Side-chain substitutions in a minibinder against UmuD

The target was DNA polymerase V subunit UmuD from Flavobacteriales.

Target sequence: MVHFIQVPKFSEELINIPIKTDGEKRFVQFFGDVSAGFPSPAADFVQNNISLDEILLNHPEATYLNRVGGESMYPEYLKGDLLIIRSDIEPRHHDDIVVSVNNSEYTFKRYDAINKQLISLNPKYKNCIQLQDEDVVIILGVVTSLVRNTRK

Starting binder sequence: QEEVQVVPLRQARPILRQLRIQARKRGDEEGVRRAERMMEEQREVFRNRDPNEEPSLVLTMTEKGFVAKFVSRPLN

Predicted starting complex, target first:
């Protein structure tokens, strides 16, 4: 039987933020890039310009930004965290992924490749999702980076 | 009846990955290779996109698997 595939919608736990790729890159000086040799005061001020887009968005065709809106992955992920999600990376055991099972909304889970399960990290969410061979599993991607505001 | 879906370009890769998985399960090696080629093509479509157009993946599920192609449409 051919299973119908629908483009999943994002759940309340994940707020999709469109990536802008046609804007100007913003380069910021990187002050932590010391010389490879023994440091000197003059060499410590040698700078390289860094664009966060070049660090975080080097595969823009395969990158999503989601803001965490829920608590299911607490305490490792907090509401308001910005997730960098890569759809070009194959998930591995213990990766944190954005995933839809059987045309559900995208949700945020830890991948247990050994037991074929999707796990919520928050103890309040004790259920796991057991994956079956016939399931339609759409993996938006693997969370590779986290941006968190530290004030408050 | 076959239903046509319009998939935004950046959502194409997750869909193509699942199509590859389904093709592999039914032994459809041509389907697997097509899905893999289209995941690579998605990068070219993104790189070459016209800012006045909206690139998408047009997808139809069929009895043999799927038919898909990238298209671009005006934004108006």
């Amino acid at each position: 039987m051919v299973h119908f595939i629908q483009v999943p919608k994002f759940s309340e736990e994940l707020i999709n933020i469109p990536i802008k790729t046609d804007g100007e890159k913003r380069f910021v000086q990187f002050f932590g890039d010391v010389s490879a040799g023994f440091p000197s005061p003059a060499a410590d001020f040698v700078q390289n310009n860094i664009s966060l887009d070049e660090i975080l968005l080097n595969h823009p065709e395969a990158t999503y930004l989601n803001r965490v809106g829920g608590e299911s992955m607490y305490p490792e992920y907090l509401k308001g965290d910005l997730l960098i999600i890569r759809s070009d990376i194959e998930p591995r055991h213990h990766d944190d992924i954005v995933v839809s099972v059987n045309n559900s909304e995208y949700t945020f889970k830890r991948y247990d490749a050994i037991n074929k399960q999707l796990i919520s990290l928050n103890p309040k969410y004790k259920n796991c999702i057991q994956l079956q061979d016939e399931d339609v599993v759409i993996i938006l991607g693997v969370v590779t980076s986290l941006v968190r505001n530290t004030r408050k | 009846q076959e239903e046509v879906q319009v998939v935004p370009l950046r959502q194409a890769r997750p869909i193509l990955r699942q199509l590859r998985i389904q093709a592999r399960k039914r032994g459809d090696e041509e389907g697997v290779r097509r899905a893999e080629r289209m995941m690579e093509e998605q990068r070219e479509v993104f790189r070459n996109r016209d800012p006045n157009e909206e690139p998408s993946l047009v997808l139809t599920m069929t009895e043999k698997g799927f038919v898909a192609k990238f298209v671009s449409r005006p934004l108006n």

All structures and binding outcomes described here were computed, and none was measured.

In step 1, R13E/R20A reduced predicted binding. In the binder's first helix, Arg13 had rested against target Asp88, and Arg20 had formed a salt bridge with target Glu90. Glu13 only grazed the target, and Ala20 made no lasting contact. Removing positive charge beside these acidic residues was probably unfavorable. The starting design remained the parent sequence, the best so far and the basis for the next step.

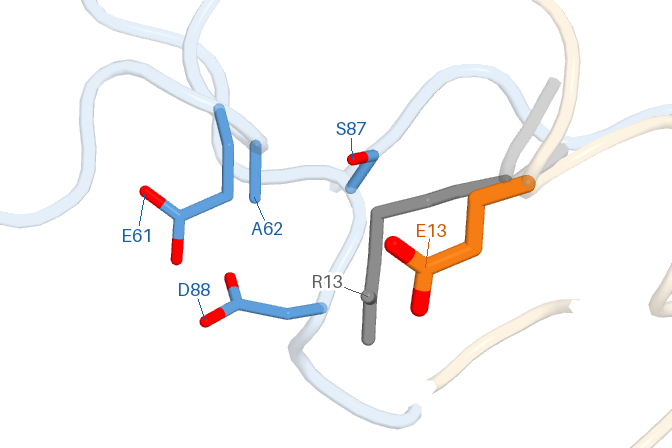
R13E near target Ser87 and Asp88, with the old side chain gray, the new one orange and target residues blue. In every panel, a dashed line is a polar contact in that particular model; the discussion ignores those that don't recur across predictions.

Step 2, V7T/R13I, left predicted binding essentially unchanged and was not kept. On the binder's first strand, Thr7 made less contact with target Val7 than valine had, while Ile13 lay against target Ser87 and Asp88. Position 13 apparently did not require a positive charge.

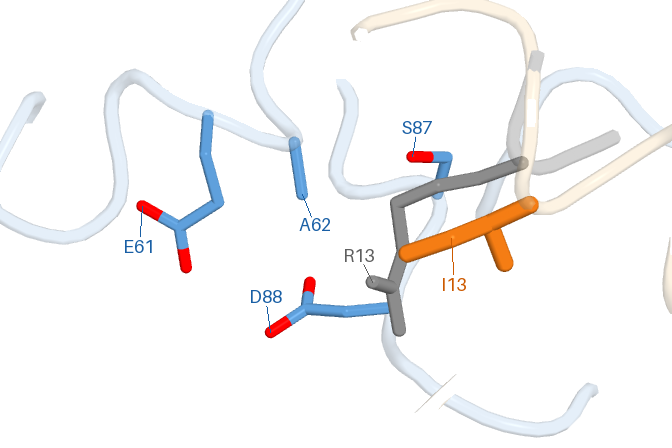
R13I beside target Ser87 and Asp88.

The predicted effect of R17K/G65S in step 3 was neutral, and the parent sequence stood. Lys17, in the first helix, preserved arginine's hydrogen bond to the backbone of target Ser87 and added a salt bridge to target Glu90. In a binder loop, Ser65 lost glycine's faint contact with target Val2.

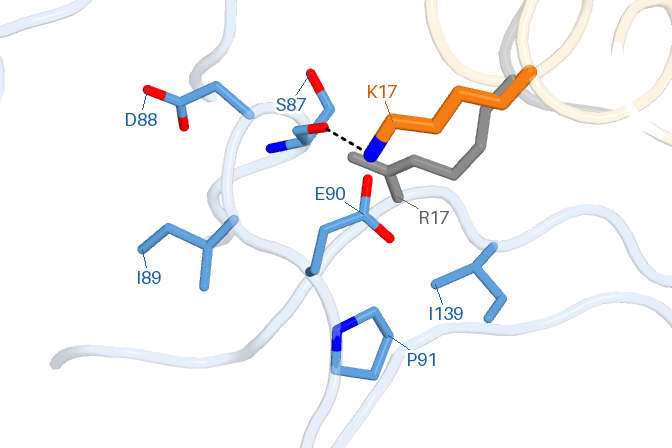
R17K near target Ser87, Glu90 and Ile139.

With L19D/F46V in step 4, the design was less likely to bind, by the model, and was discarded. Leu19 in the first helix had packed against target Ile5, which Asp19 scarcely reached. Phe46 in the second helix had covered target Thr21, Pro60 and Glu61, whereas Val46 met only Glu61. Either a charge beside hydrophobic Ile5 or the loss of the ring could have been responsible.

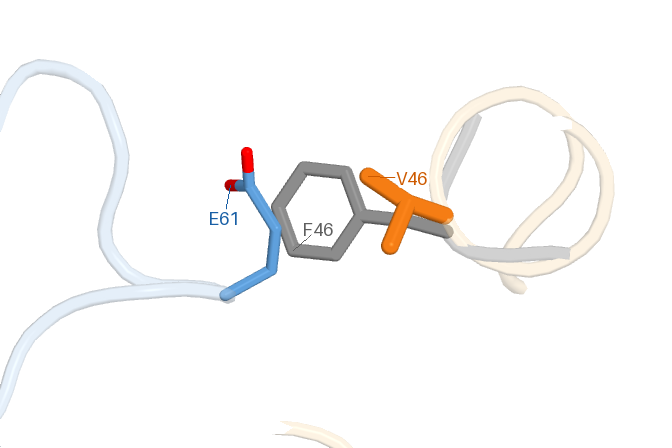
F46V beside target Glu61, with the old binder superimposed on the new pose.

Step 5 introduced I15V/Q22M, with no appreciable change in predicted binding. Shortening binder Ile15 preserved contact with target Ile5 but gave up target Val7 and Ile138. Farther along the first helix, Met22 touched Ile5 more lightly than glutamine had. The lost packing appeared tolerable, but neither substitution was retained.

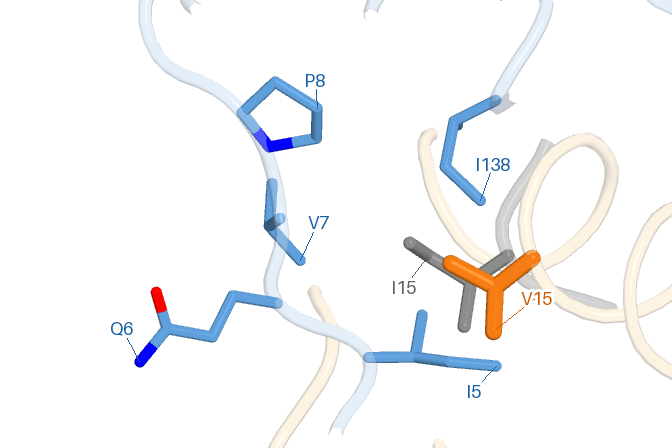
I15V among target Ile5, Val7 and Ile138.

In step 6, V7I/F46D had a negative predicted effect and was rejected. Binder Ile7 packed against target Val7 as valine had. Asp46, however, gave up the ring's contacts with target Thr21 and Pro60 and placed a carboxylate near target Glu61, suggesting charge repulsion. Binder Arg43 also stopped packing against Glu61.

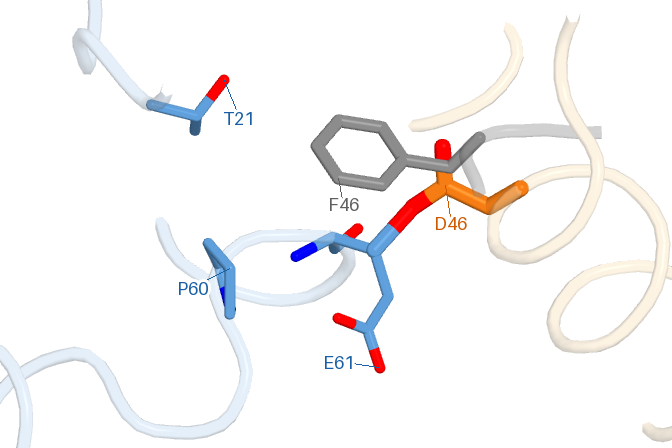
F46D near target Thr21, Pro60 and Glu61.

Predicted binding was unchanged by the loop substitutions R49I/E63D in step 7, and they were dropped. Ile49 lost arginine's hydrogen bond to target Thr21, which therefore seemed dispensable. Asp63, like the glutamate before it, only brushed the target's N-terminal segment.

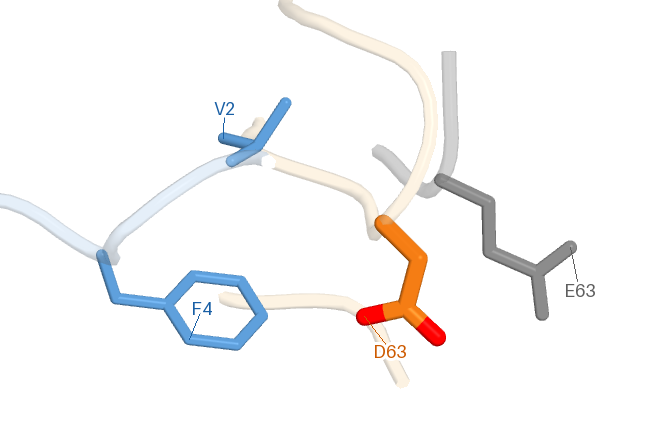
E63D near target Val2 and Phe4.

Step 8, V7I/F46S, was also neutral in the model and was not adopted. Ile7 again met target Val7, while Ser46 retained only a trace of contact with target Glu61. This variant differed from that of step 6 only at position 46, so aspartate was the liability there, probably through its charge. Tolerance of the missing ring also cast suspicion on Asp19 in step 4.

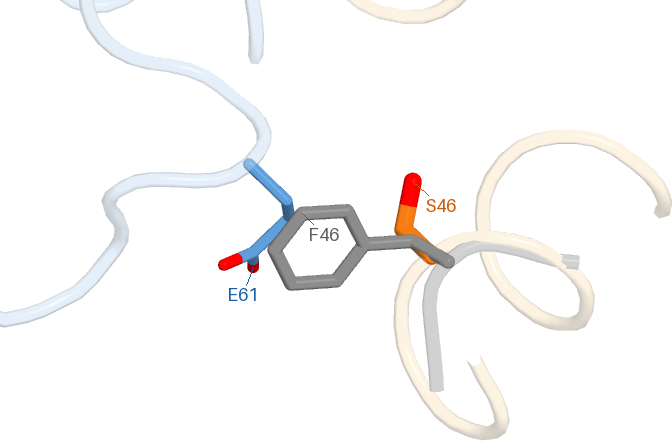
F46S beside target Glu61, with the old binder overlaid on the new pose.

Q11G/R49P reduced predicted binding in step 9 and was set aside. In the first helix, Gly11 kept the backbone hydrogen bond to target Tyr64 but lost glutamine's packing against target Val7 and Tyr64. Pro49 lost the bond to target Thr21, a loss tolerated earlier. The missing packing, glycine's weak helix propensity or proline's constraint on the loop could each have contributed.

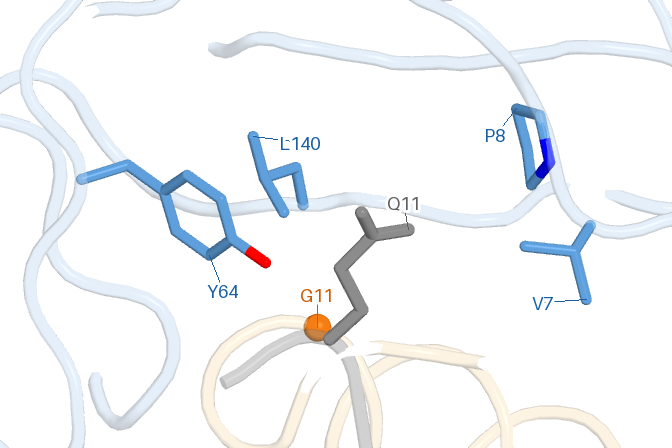
Q11G among target Val7, Pro8, Tyr64 and Leu140.

In step 10, V7T/R10M improved predicted binding, and the variant became the parent sequence. Met10, in the first helix, gave up arginine's hydrogen bond to the backbone of target Pro60, kept the packing and backbone hydrogen bond with target Tyr64, and added packing against target Glu61. A flexible nonpolar chain may have suited the surface beside the aromatic ring. Thr7 only skimmed target Val7, and binder Met61 gained contact with target Val2. Those changes had also appeared in the neutral step 2, pointing toward Met10, although neither substitution was tested alone.

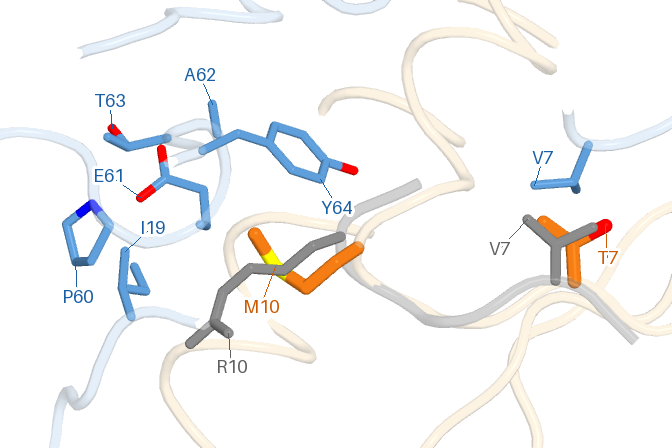
R10M and V7T with target Val7, Pro60, Glu61 and Tyr64.

Step 11, V4T/Q11R, made binding less likely by the model and was not kept. Thr4, on the first strand, lost a marginal contact with target Phe4. Arg11 still met target Val7 and reached target Phe10, but the backbone hydrogen bond to target Tyr64 disappeared, as did binder Met10's packing on that ring and binder Arg17's salt bridge to target Glu90. The longer side chain may have unsettled the helix's fit.

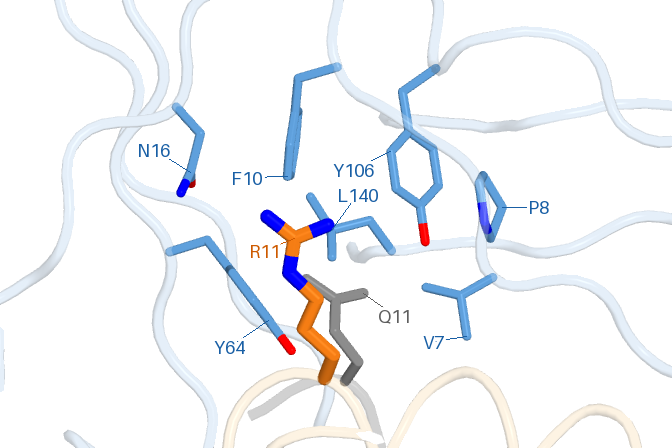
Q11R near target Val7, Phe10 and Tyr64.

Q5N/E63D made little difference to predicted binding in step 12, so the parent sequence was retained. On the first strand, Asn5 reproduced glutamine's packing against target Phe4 and its hydrogen bond to the backbone of target Ile5. Asp63 exchanged contact with target Met1 for a light touch on Val2.

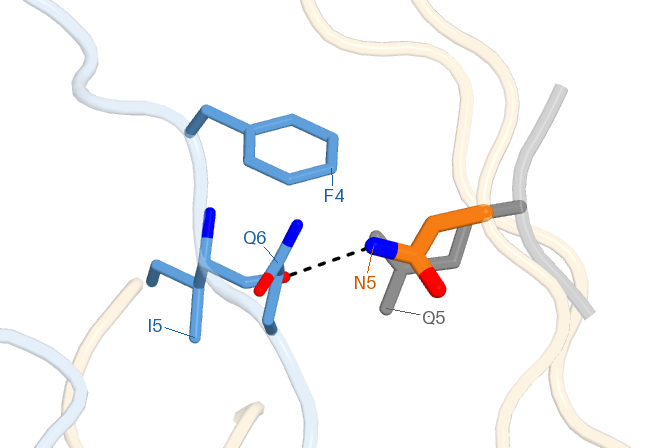
Q5N alongside target Phe4, Ile5 and Gln6.

In step 13, M10Q/M61P sharply reduced predicted binding and was rejected. Gln10 restored the hydrogen bond to the backbone of target Pro60 but lost methionine's packing against target Glu61 and Tyr64. Pro61 kept contact with target Phe4 but not Val2. Because proline lacks a backbone amide hydrogen, it may also have disrupted the binder's second strand, where it sat.

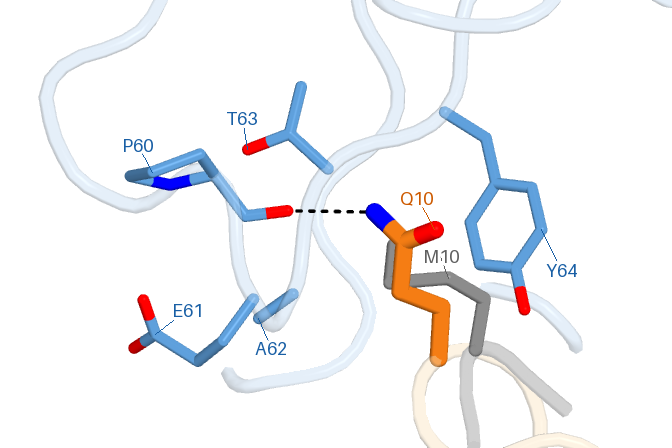
M10Q near target Pro60, Glu61 and Tyr64.

The predicted effect of R17H/L19H in step 14 was negative, and the pair was discarded. Binder Arg17 had hydrogen-bonded to the backbones of target Ser87 and Ile139 and paired with target Glu90, whereas His17 hardly reached Glu90. His19 still lay against target Ile5, although its polar ring may have been a poorer partner than leucine.

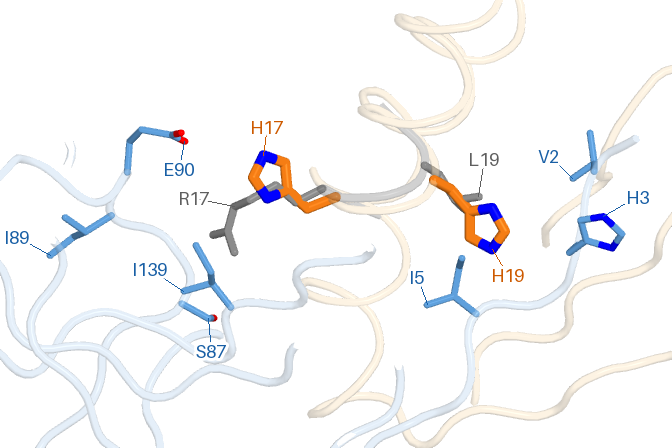
R17H and L19H with target Ile5, Ser87, Glu90 and Ile139.

After R13E/L19A in step 15, the design was far less likely to bind, by the model, and was dropped. Glu13 lost contact with target Ser87 and remained against the like-charged Asp88, while Ala19 nearly lost touch with target Ile5. Binder Arg43 also lost its salt bridges to target Glu61 and Asp88. Repulsion and reduced hydrophobic contact plausibly acted together, consistent with steps 1 and 4.

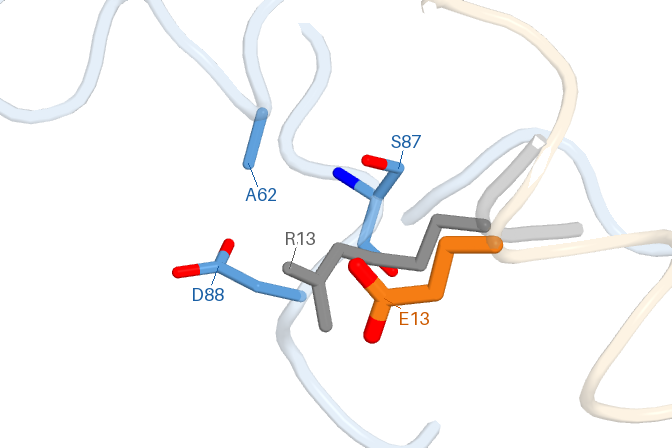
R13E beside target Ala62, Ser87 and Asp88.

Step 16, Q18Y/R49N, had a positive predicted effect, and both substitutions entered the parent sequence. In the first helix, Tyr18 kept glutamine's contacts with target Ile5 and Ile138 and extended to target Val136. Asn49 lost the hydrogen bond to target Thri21, as Ile49 had without benefit in step 7. An aromatic ring covering this hydrophobic patch was thus the likelier explanation, though its contribution was not isolated.

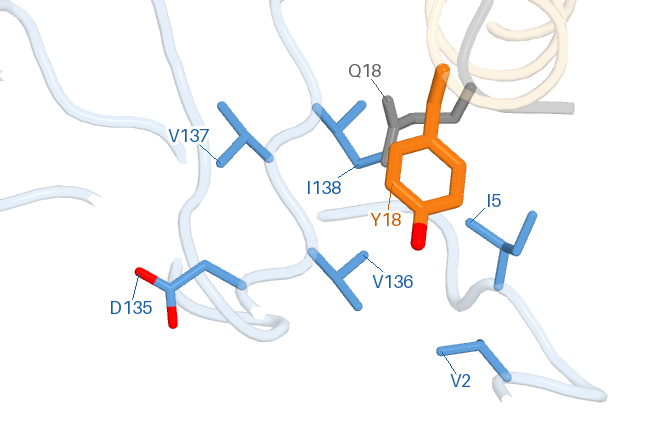
Q18Y among target Ile5, Val136 and Ile138.

In step 17, E3L/R13N left predicted binding about the same and was not carried forward. On the first strand, Leu3 reached target Val2 and His3 in addition to Phe4. Asn13 traded arginine's contact with target Asp88 for a hydrogen bond to target Ser87. The new contacts brought no evident advantage.

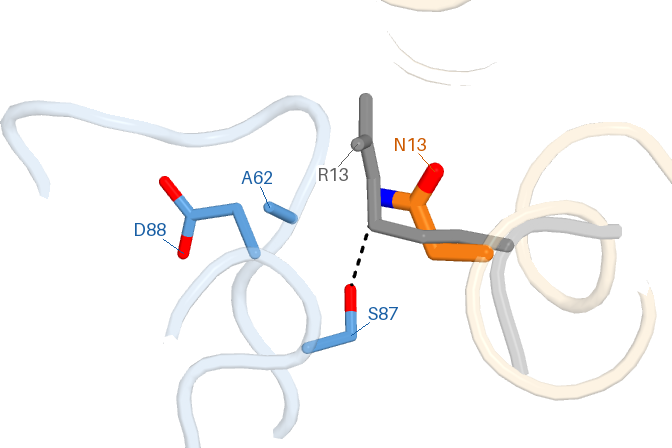
R13N near target Ala62, Ser87 and Asp88.

E3Y/R17H, in step 18, was neutral for predicted binding and was not retained. Tyr3 lay against target Val2 and His3 instead of Phe4. His17 lost arginine's bonds to the target backbone and its salt bridge, but packed against and hydrogen-bonded to target Glu90. This made His19 more suspect in step 14, although Tyr3 or the different parent sequence could have masked a cost here.

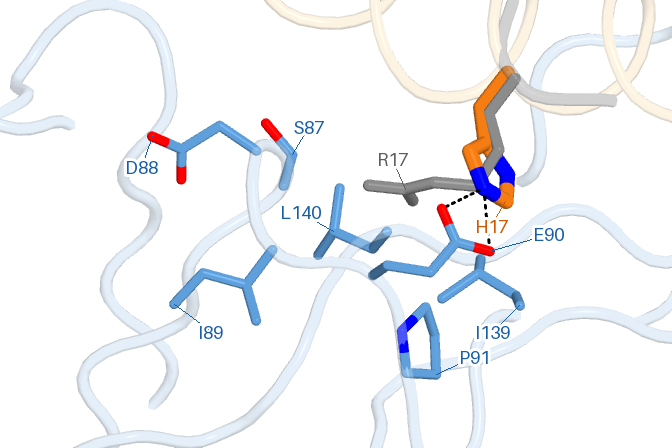
R17H near target Ser87, Ile89, Glu90 and Ile139.

The best design was that of step 16, carrying V7T/R10M/Q18Y/R49N. Its predicted binding was greatly improved over the start, and its interface was modelled with confidence.

Final binder sequence: QEEVQVTPLMQARPILRYLRIQARKRGDEEGVRRAERMMEEQREVFRNNDPNEEPSLVLTMTEKGFVAKFVSRPLN

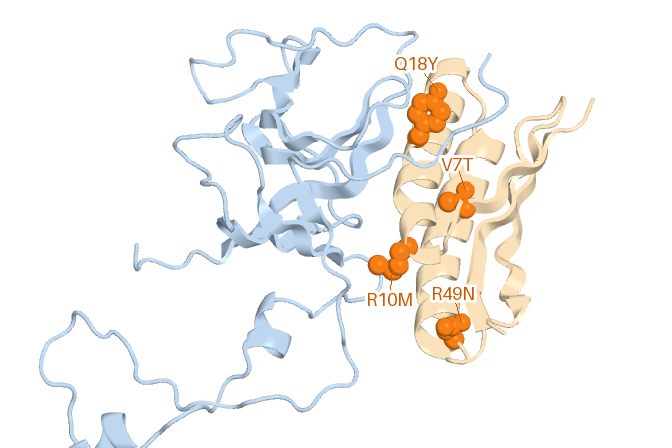
The final complex, with the target pale blue, the binder pale orange and side chains that differ from the start as orange spheres.

Overall, the predictions favored an interface carried by the binder's first helix, with nonpolar side chains facing the target's hydrophobic surfaces: methionine at 10 against Tyr64, tyrosine at 18 over Ile5, Val136 and Ile138, and leucine at 19 against Ile5. Glutamine was preferred at 11, beside target Val7. Facing acidic target Glu61, Asp88 and Glu90, the best design retained binder Arg17, Arg20 and Arg43, although position 17 also accepted lysine and, in one setting, histidine. Binder positions 3, 7, 49 and 63 were comparatively permissive.

The predictions disfavored variants with acidic residues at binder positions 13 or 46, small or polar residues at 19, glycine or arginine at 11, or glutamine at 10 combined with proline in the second strand. Because the substitutions came in pairs, most of these preferences remained inferences, with the most direct evidence being against aspartate at 46 beside target Glu61.